# Varying an antibody Fv against FliW

A glutamine on a strand of the target was held by both antibody chains in the starting model, each forming a hydrogen bond to it. The target was the flagellar assembly factor FliW from Carboxydothermus hydrogenoformans, and the site combined hydrophobic strand residues with loops carrying several acidic side chains.

Target sequence: MFILRLFSPAFGEIEADESQIFSFPEGLPGFSHLKKFLLIRHRDNSPFFFLIAIDEPEIYFILIEPSRLLADYHVELSCEQQGLLHLSEETPVLSLNIVRIPPEAKEMIINLKAPVVFNLQEKIARQIILDADYPVRYPIPLSKVKEKADAGTK

Starting Fv: VH: QVQLQQSGPGLVKPSQTLSLTCAISGDSVSSREAAWNWIRQSPSRGLEWLGRTNYRMNWYNDYAESVKSRITINPDTSKNQFSLQLNSVTPEDTAVYYCARDLYETNFMWGAFDIWGQGTMVTVSS VL: DIQMTQSPSSLSASVGDRVTITCRTSQRINSFLHWYQQKPGKAPKLLIYAVETLQSGVPSRFSGSGSGTDFTLTISSLQPEDFATYYCQQSDTFGQGTKVEIK

In silico complex, binder last:
Amino acid sequence: MFILRLFSPAFGEIEADESQIFSFPEGLPGFSHLKKFLLIRHRDNSPFFFLIAIDEPEIYFILIEPSRLLADYHVELSCEQQGLLHLSEETPVLSLNIVRIPPEAKEMIINLKAPVVFNLQEKIARQIILDADYPVRYPIPLSKVKEKADAGTK
Amino acid sequence: QVQLQQSGPGLVKPSQTLSLTCAISGDSVSSREAAWNWIRQSPSRGLEWLGRTNYRMNWYNDYAESVKSRITINPDTSKNQFSLQLNSVTPEDTAVYYCARDLYETNFMWGAFDIWGQGTMVTVSS
Amino acid sequence: DIQMTQSPSSLSASVGDRVTITCRTSQRINSFLHWYQQKPGKAPKLLIYAVETLQSGVPSRFSGSGSGTDFTLTISSLQPEDFATYYCQQSDTFGQGTKVEIK
Repeated sequence: MFILRLFSPAFGEIEADESQIFSFPEGLPGFSHLKKFLLIRHRDNSPFFFLIAIDEPEIYFILIEPSRLLADYHVELSCEQQGLLHLSEETPVLSLNIVRIPPEAKEMIINLKAPVVFNLQEKIARQIILDADYPVRYPIPLSKVKEKADAGTK
Repeated sequence: QVQLQQSGPGLVKPSQTLSLTCAISGDSVSSREAAWNWIRQSPSRGLEWLGRTNYRMNWYNDYAESVKSRITINPDTSKNQFSLQLNSVTPEDTAVYYCARDLYETNFMWGAFDIWGQGTMVTVSS
Repeated sequence: DIQMTQSPSSLSASVGDRVTITCRTSQRINSFLHWYQQKPGKAPKLLIYAVETLQSGVPSRFSGSGSGTDFTLTISSLQPEDFATYYCQQSDTFGQGTKVEIK
């Protein structure tokens, strides 16, 4: 088992194991050169995760697990998208959405149109644009979130 | 407010180098939320993206395959500008050249060009 | 290579008409589609980003929709200032444009 040691300006020194590393074959939009990310849950029972670029750890994204807040949100991938992620019916999958919390905001903004989908078995992930008519900018009041975002994730 | 101001010669002879400059006000060329692009427009090819430069920890350039062997985009942080150099031009390079900003860090605009320079008509002719 | 085709290439319409412009890609691109308006002698102006989101200052008569390979820009009630050429864009690729002329 490898222990990854990483320094991030936002998070300081991080120790993580190999199971938290995901390959992004096409990176993320605007960051196509970043092929490997570390996925960290904010804390136990938090709906928030951090996605940190291993090669450039000052680059990070805040993700939320939408199932904790949005009962009717469903991620349905096309056959082609499932193939790009090597998914079968038994493959364990995690779907998270990028959020932004504007300074001094009462709301966070979720990108419901394009979740980041993780193949938990093969450790690959992609940001996928859904066919369903979900908004790119979905505001949610911070008062409805069980935990506030960590100040270090801003 | 963010503004992009272009400068450079409008006439270039074949086989020479086209050089244009885009000056930025109201933002920084080294902004980690932005990328800085060159796009050209001609009647025969329409709007054509040429390339971009952006700063994260380092400067990263990305160029269109059609011009990759001839193009250089250089940032200049001291002057808060970025330039285009296109080598070995031919009459097919005649176009209006635009610089433009896009914002990647917001994840909501995903390569939309929200601010454009005024455009520079460049004619490649003997 | 990805091709983006707009339909129609040009149209004429009267003030108050509903105008619909389509953009079709040759294959799905994992990127968002954006719309621009360009008037003669001017740079393109961003109208709609990420398929359906209006840029600040854009009138609500403009709307966007679509998914996959098919996208639509709609002007619900055409105004005299809306005569222009409209472009779609995904990633580093632009459509060929649609010229809207007012009768």

Structures and outcomes alike were computed, so each verdict came from a prediction rather than an assay. Numbering is sequential along each chain, and the parent means the best design at that point.

## 1. Heavy-chain F108K

F108K, in CDR-H3, scored far below the parent. Heavy-chain Phe108 had rested against FliW Arg100, Ile109, Asn111, Val136 and Arg137, whereas the lysine candidate could not be placed reliably. A positive charge probably suited neither the hydrophobic residues nor the arginines there.

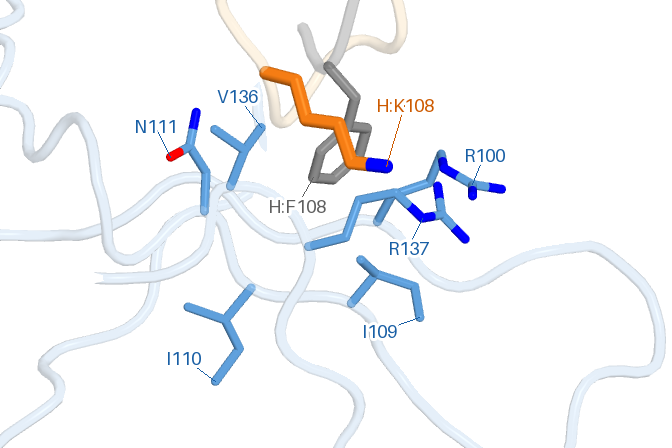
Heavy-chain F108K near FliW Arg100, Ile109, Val136 and Arg137, with the old side chain gray, the new one orange and target residues blue. Here and below, any dashes link polar atoms that lie close in one sampled model; a bond that most other predictions lack is treated as absent in the text.

## 2. Heavy-chain N54S/W110Y

Pairing N54S in CDR-H2 with W110Y in CDR-H3 left the modelled interaction about level, and the parent stayed. Heavy-chain position 54 made no lasting contact in either form. Like the tryptophan, Tyr110 lay against FliW Pro29, Gln127 and Ile129, giving up Ala114 but adding a hydrogen bond to Gln127. Light-chain Asn30 lost its bond to that glutamine's backbone, while CDR-H2 gained bonds elsewhere. Another aromatic ring seemed tolerable at position 110.

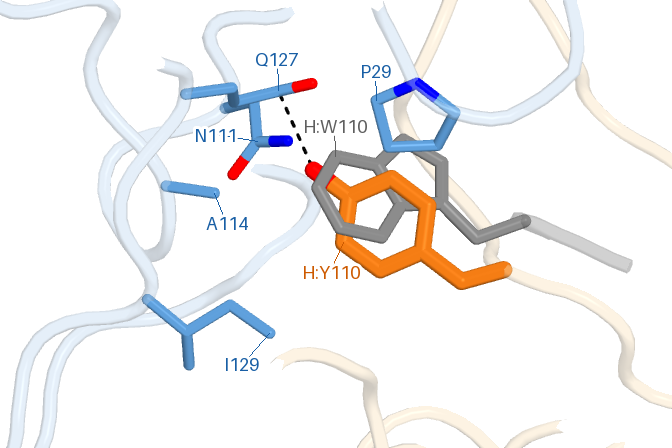
Heavy-chain W110Y beside FliW Pro29, Ala114, Gln127 and Ile129.

## 3. Heavy-chain N54F/Y60Q

The CDR-H2 candidate N54F/Y60Q was a poorer predicted binder. Heavy-chain Tyr60 had leaned on FliW His33 and Glu56 and hydrogen-bonded to the latter, while Asn54 had no regular partner. Losing the tyrosine may have mattered, but the new complex was too uncertain to interpret, and neither change was tested alone.

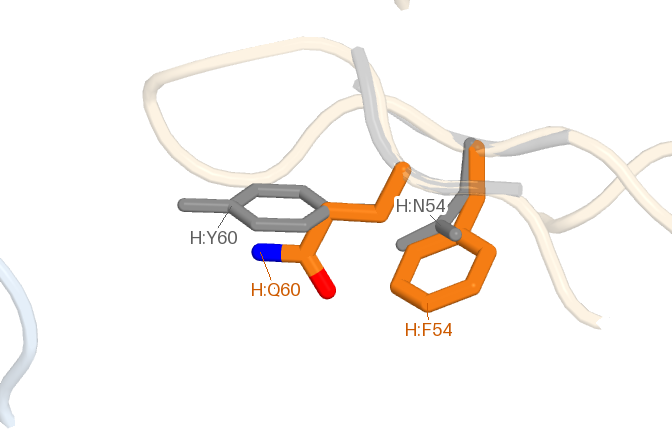
Heavy-chain N54F/Y60Q, with the old binder laid onto the new pose and no target residue close enough to draw.

## 4. Heavy-chain N54Y / light-chain R28Y

With N54Y in CDR-H2 and R28Y in CDR-L1, the modelled interaction got stronger, and both changes were carried forward. Light-chain Arg28 had formed a salt bridge with FliW Asp131. Tyr28 instead reached a target helix, lying against Glu80 and hydrogen-bonding to Gln81. Heavy-chain Tyr54 only grazed FliW Ser32 and His33, though nearby heavy-chain Arg56 gained contact with His33 and a bond to the target's Gly30 backbone. Either tyrosine could have contributed.

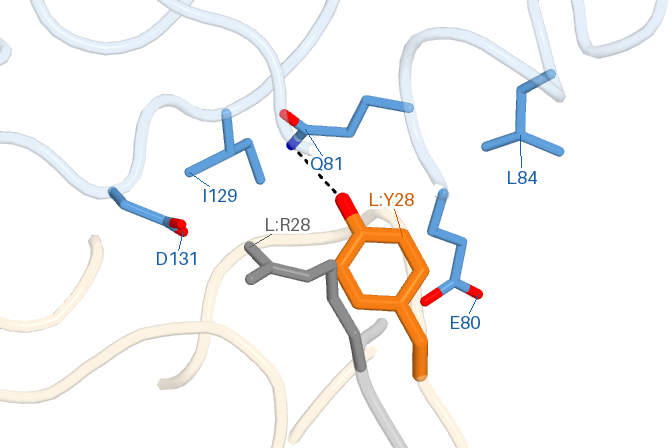
Light-chain R28Y with FliW Glu80, Gln81, Leu84 and Asp131.

## 5. Light-chain N30T

N30T, in CDR-L1, was expected to reduce affinity sharply. Light-chain Asn30 had hydrogen-bonded to the backbone of FliW Gln127, and no dependable arrangement emerged with threonine. The shorter, branched side chain plausibly could not reach as the amide had.

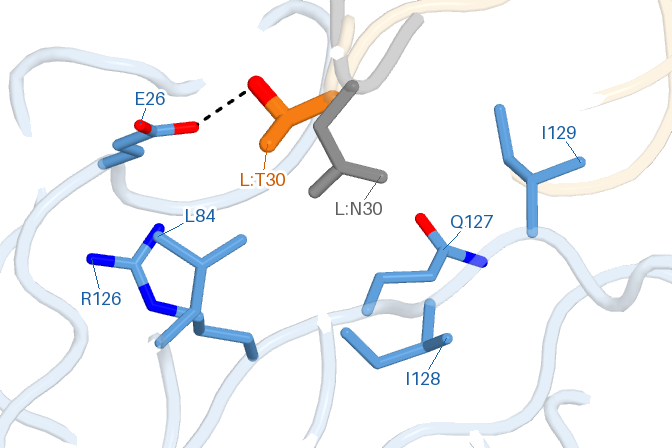
Light-chain N30T near FliW Leu84, Gln127, Ile128 and Ile129.

## 6. Heavy-chain R56H/M57Q

Changing adjacent CDR-H2 residues through R56H/M57Q gave a much poorer predicted binder. Heavy-chain Arg56 had bonded to the backbone of FliW Gly30 and touched Phe31, His33 and Ile59, while heavy-chain Met57 lay along FliW Glu56 and Glu58. The candidate's position on the target was unresolved. Histidine's shorter reach, glutamine's greater polarity or both may have been responsible.

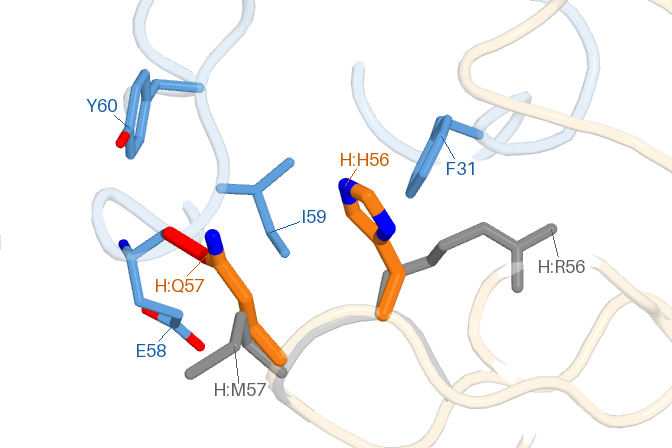
Heavy-chain R56H/M57Q, with the old binder laid onto the new pose, near FliW Phe31, Glu58 and Ile59.

## 7. Heavy-chain N107A

N107A, in CDR-H3, scored about the same as the parent and was not kept. Heavy-chain Asn107 had touched FliW Ile98 and hydrogen-bonded to Asn111 and Gln127. Alanine touched FliW Pro29 and bonded to the same two partners through its backbone, suggesting that the side-chain amide was dispensable.

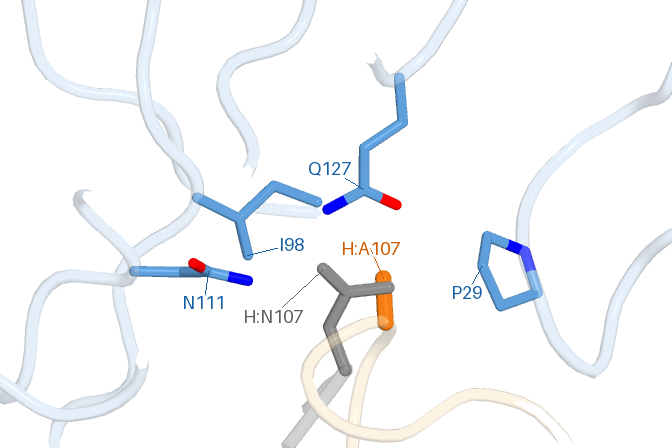
Heavy-chain N107A among FliW Pro29, Ile98, Asn111 and Gln127.

## 8. Heavy-chain N107G / light-chain E52S

Together, N107G in CDR-H3 and E52S in CDR-L2 scored far above the parent, and this candidate replaced it. Heavy-chain Gly107 gave up the contact with FliW Ile98 but held Asn111 and Gln127 through its backbone. Nearby, heavy-chain Tyr104 gained a bond to the backbone of FliW Pro29.

Light-chain Glu52 had sat close to the similarly charged FliW Asp133, whereas serine made no persistent contact. Relief of that repulsion was a plausible cause, as was glycine's freedom to let the loop settle, but their shares could not be separated.

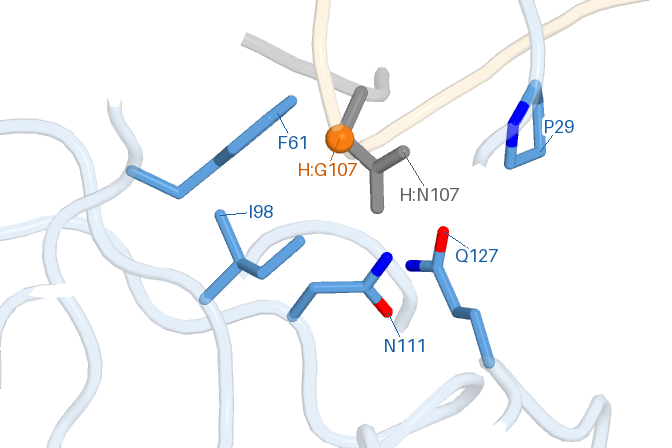
Heavy-chain N107G with FliW Pro29, Phe61, Ile98, Asn111 and Gln127.

## 9. Heavy-chain Y54T

The modelled interaction got weaker with Y54T in CDR-H2. Heavy-chain Tyr54 had merely brushed FliW Gly30, Ser32 and His33, and threonine kept no stable contact. In CDR-H3, Phe108 lost FliW Ile98, Val99 and Arg100, while heavy-chain Met109 gained other contacts. The faint local contacts hardly explained the result, so the effect may have been indirect.

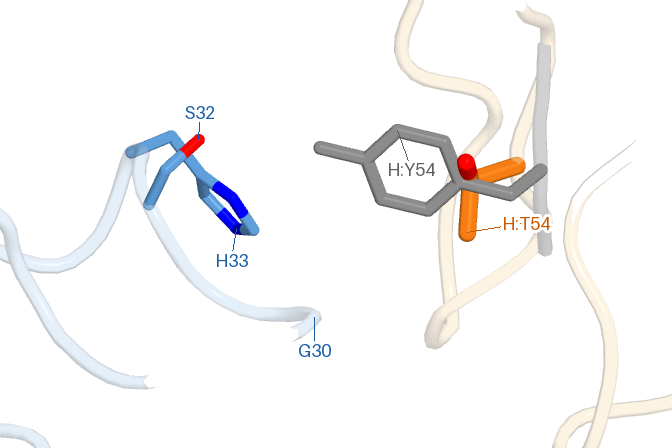
Heavy-chain Y54T beside FliW Gly30, Ser32 and His33.

## 10. Light-chain F32Q

F32Q, in CDR-L1, was expected to hurt binding. Light-chain Phe32 had covered FliW Ile129 and Val136, but glutamine only skimmed Ile129. A flexible polar side chain was probably a poor substitute for a ring on this hydrophobic patch, even though a salt bridge appeared between heavy-chain Glu33 and FliW Arg100.

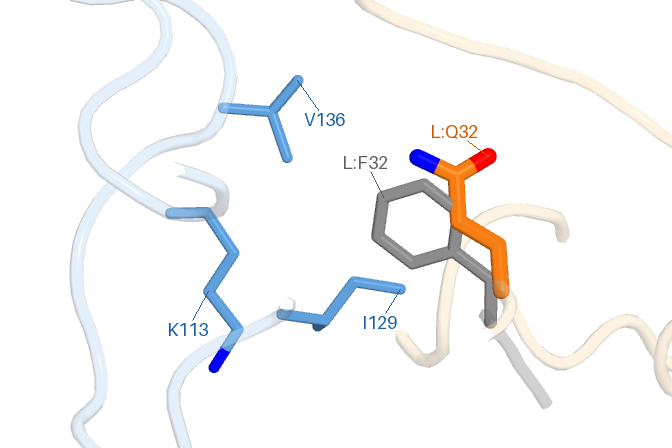
Light-chain F32Q near FliW Lys113, Ile129 and Val136.

## 11. Light-chain F32Y

F32Y, at the same position, gave a better predicted binder, which became the parent. Light-chain Tyr32 retained the contacts with FliW Ile129 and Val136, and heavy-chain Met109 now reached Val136 too. The hydroxyl formed no evident bond to the target, so the gain may have come from subtly closer packing.

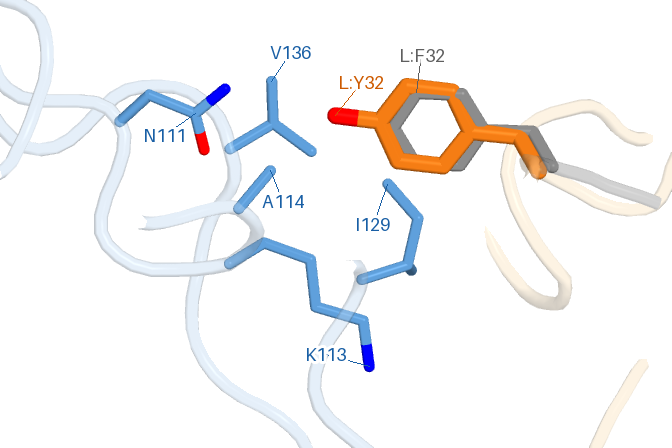
Light-chain F32Y near FliW Asn111, Lys113, Ile129 and Val136.

## 12. Heavy-chain Y54L/F108N

Y54L/F108N, spanning CDR-H2 and CDR-H3, made the modelled interaction much weaker. Heavy-chain Phe108 had been nestled among FliW Ile98, Val99, Arg100, Ile109, Ile110, Asn111, Val136 and Arg137. Asparagine offered only a hydrogen bond to Asn111. Heavy-chain Leu54 still grazed FliW Gly30 but no longer Ser32 or His33, and heavy-chain Tyr104 lost its hold on FliW Pro29. Removal of the Phe108 ring was a likely cause, consistent with candidate 1, although Y54L may have added to it.

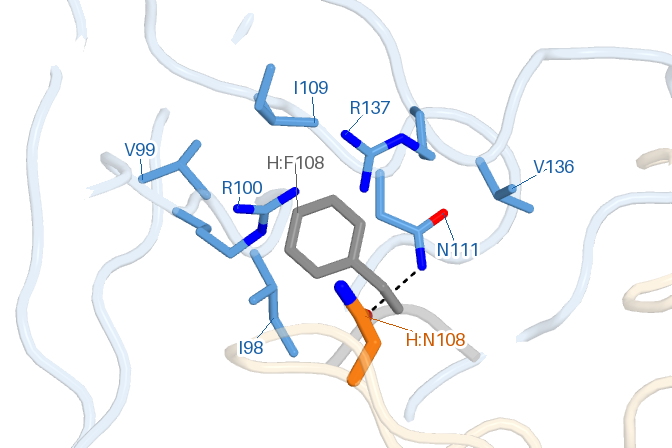
Heavy-chain F108N among FliW Ile98, Arg100, Ile109, Asn111 and Val136.

## 13. Heavy-chain Y54T/Y60N

Predicted binding was essentially unchanged by Y54T/Y60N in CDR-H2, so the parent was retained. Heavy-chain Thr54 again lost the tyrosine's glancing contacts. Asn60 still touched FliW His33 but lacked the hydrogen bonds that heavy-chain Tyr60 had made to His33 and Glu56. Heavy-chain Thr106 gained contact with FliW Phe31, yet the contacts did not clearly explain why this pair was tolerated when Y54T alone, on an earlier parent, was not.

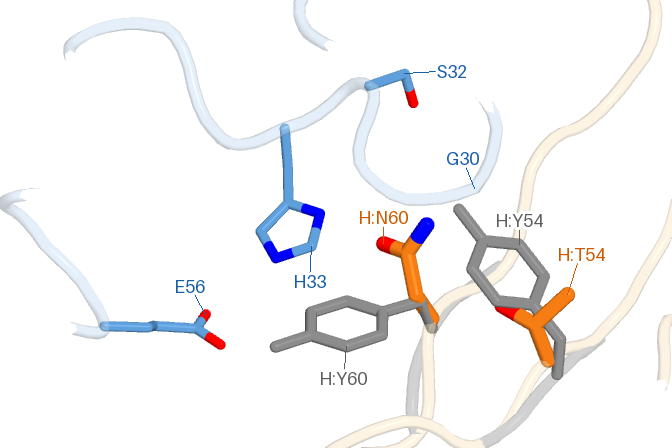
Heavy-chain Y54T/Y60N with FliW Gly30, Ser32, His33 and Glu56.

## 14. Heavy-chain W110T / light-chain Y32I

The combination of W110T in CDR-H3 and Y32I in CDR-L1 scored far below the parent. Heavy-chain Trp110 had spanned FliW Pro29, Gln127 and Ile129, whereas threonine made only a glancing contact with Val136. Light-chain Ile32 kept FliW Ile129 but lost Val136. Also gone were the salt bridge from heavy-chain Glu105 to FliW Arg100 and the bond from heavy-chain Gly107 to FliW Asn111. Removing both rings probably loosened this whole region, though neither change could be blamed alone.

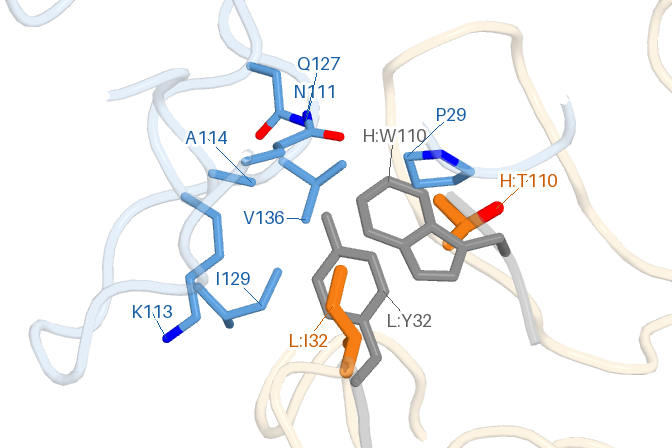
Heavy-chain W110T and light-chain Y32I near FliW Pro29, Gln127, Ile129 and Val136.

## The best design and what FliW wants

Candidate 11 was the best overall and a far better predicted binder than the start. It carried heavy-chain N54Y/N107G and light-chain R28Y/F32Y/E52S, and its interface was modelled with confidence.

Final Fv: VH: QVQLQQSGPGLVKPSQTLSLTCAISGDSVSSREAAWNWIRQSPSRGLEWLGRTYYRMNWYNDYAESVKSRITINPDTSKNQFSLQLNSVTPEDTAVYYCARDLYETGFMWGAFDIWGQGTMVTVSS VL: DIQMTQSPSSLSASVGDRVTITCRTSQYINSYLHWYQQKPGKAPKLLIYAVSTLQSGVPSRFSGSGSGTDFTLTISSLQPEDFATYYCQQSDTFGQGTKVEIK

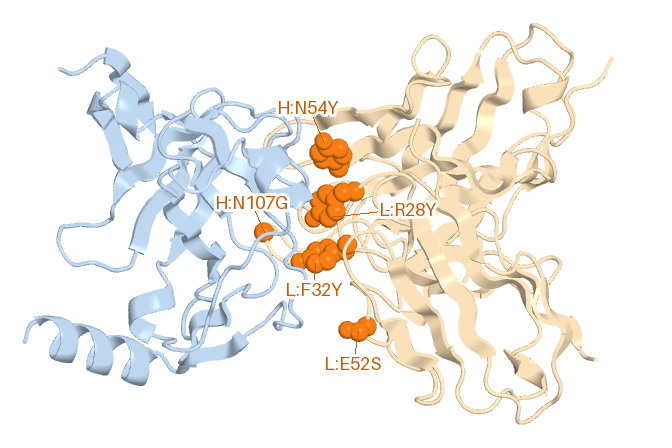
The whole final complex, with FliW pale blue, the binder pale orange and side chains that differ from the start as orange spheres.

The predictions favored an aromatic core. Heavy-chain Phe108 sat against the strands bearing FliW Ile98 and Ile109, while rings at heavy-chain 110 and light-chain 32 covered FliW Ile129. Tryptophan or apparently tyrosine served at 110, and tyrosine did best at 32.

Around that core, they favored hydrogen bonds from light-chain Asn30 to the target backbone, and from the backbone of a small heavy-chain residue 107 to FliW Asn111 and Gln127. In the final model, heavy-chain Glu105 also paired with FliW Arg100 and Arg137. At the rim, the preferred design kept heavy-chain Arg56 and Met57, with tyrosines at heavy-chain 54 and light-chain 28 and a neutral light-chain 52, although this evidence came mostly from paired changes.

The predictions argued against charged or small polar replacements for the core rings, against threonine at light-chain 30 and, more tentatively, against an acidic side chain facing FliW Asp133.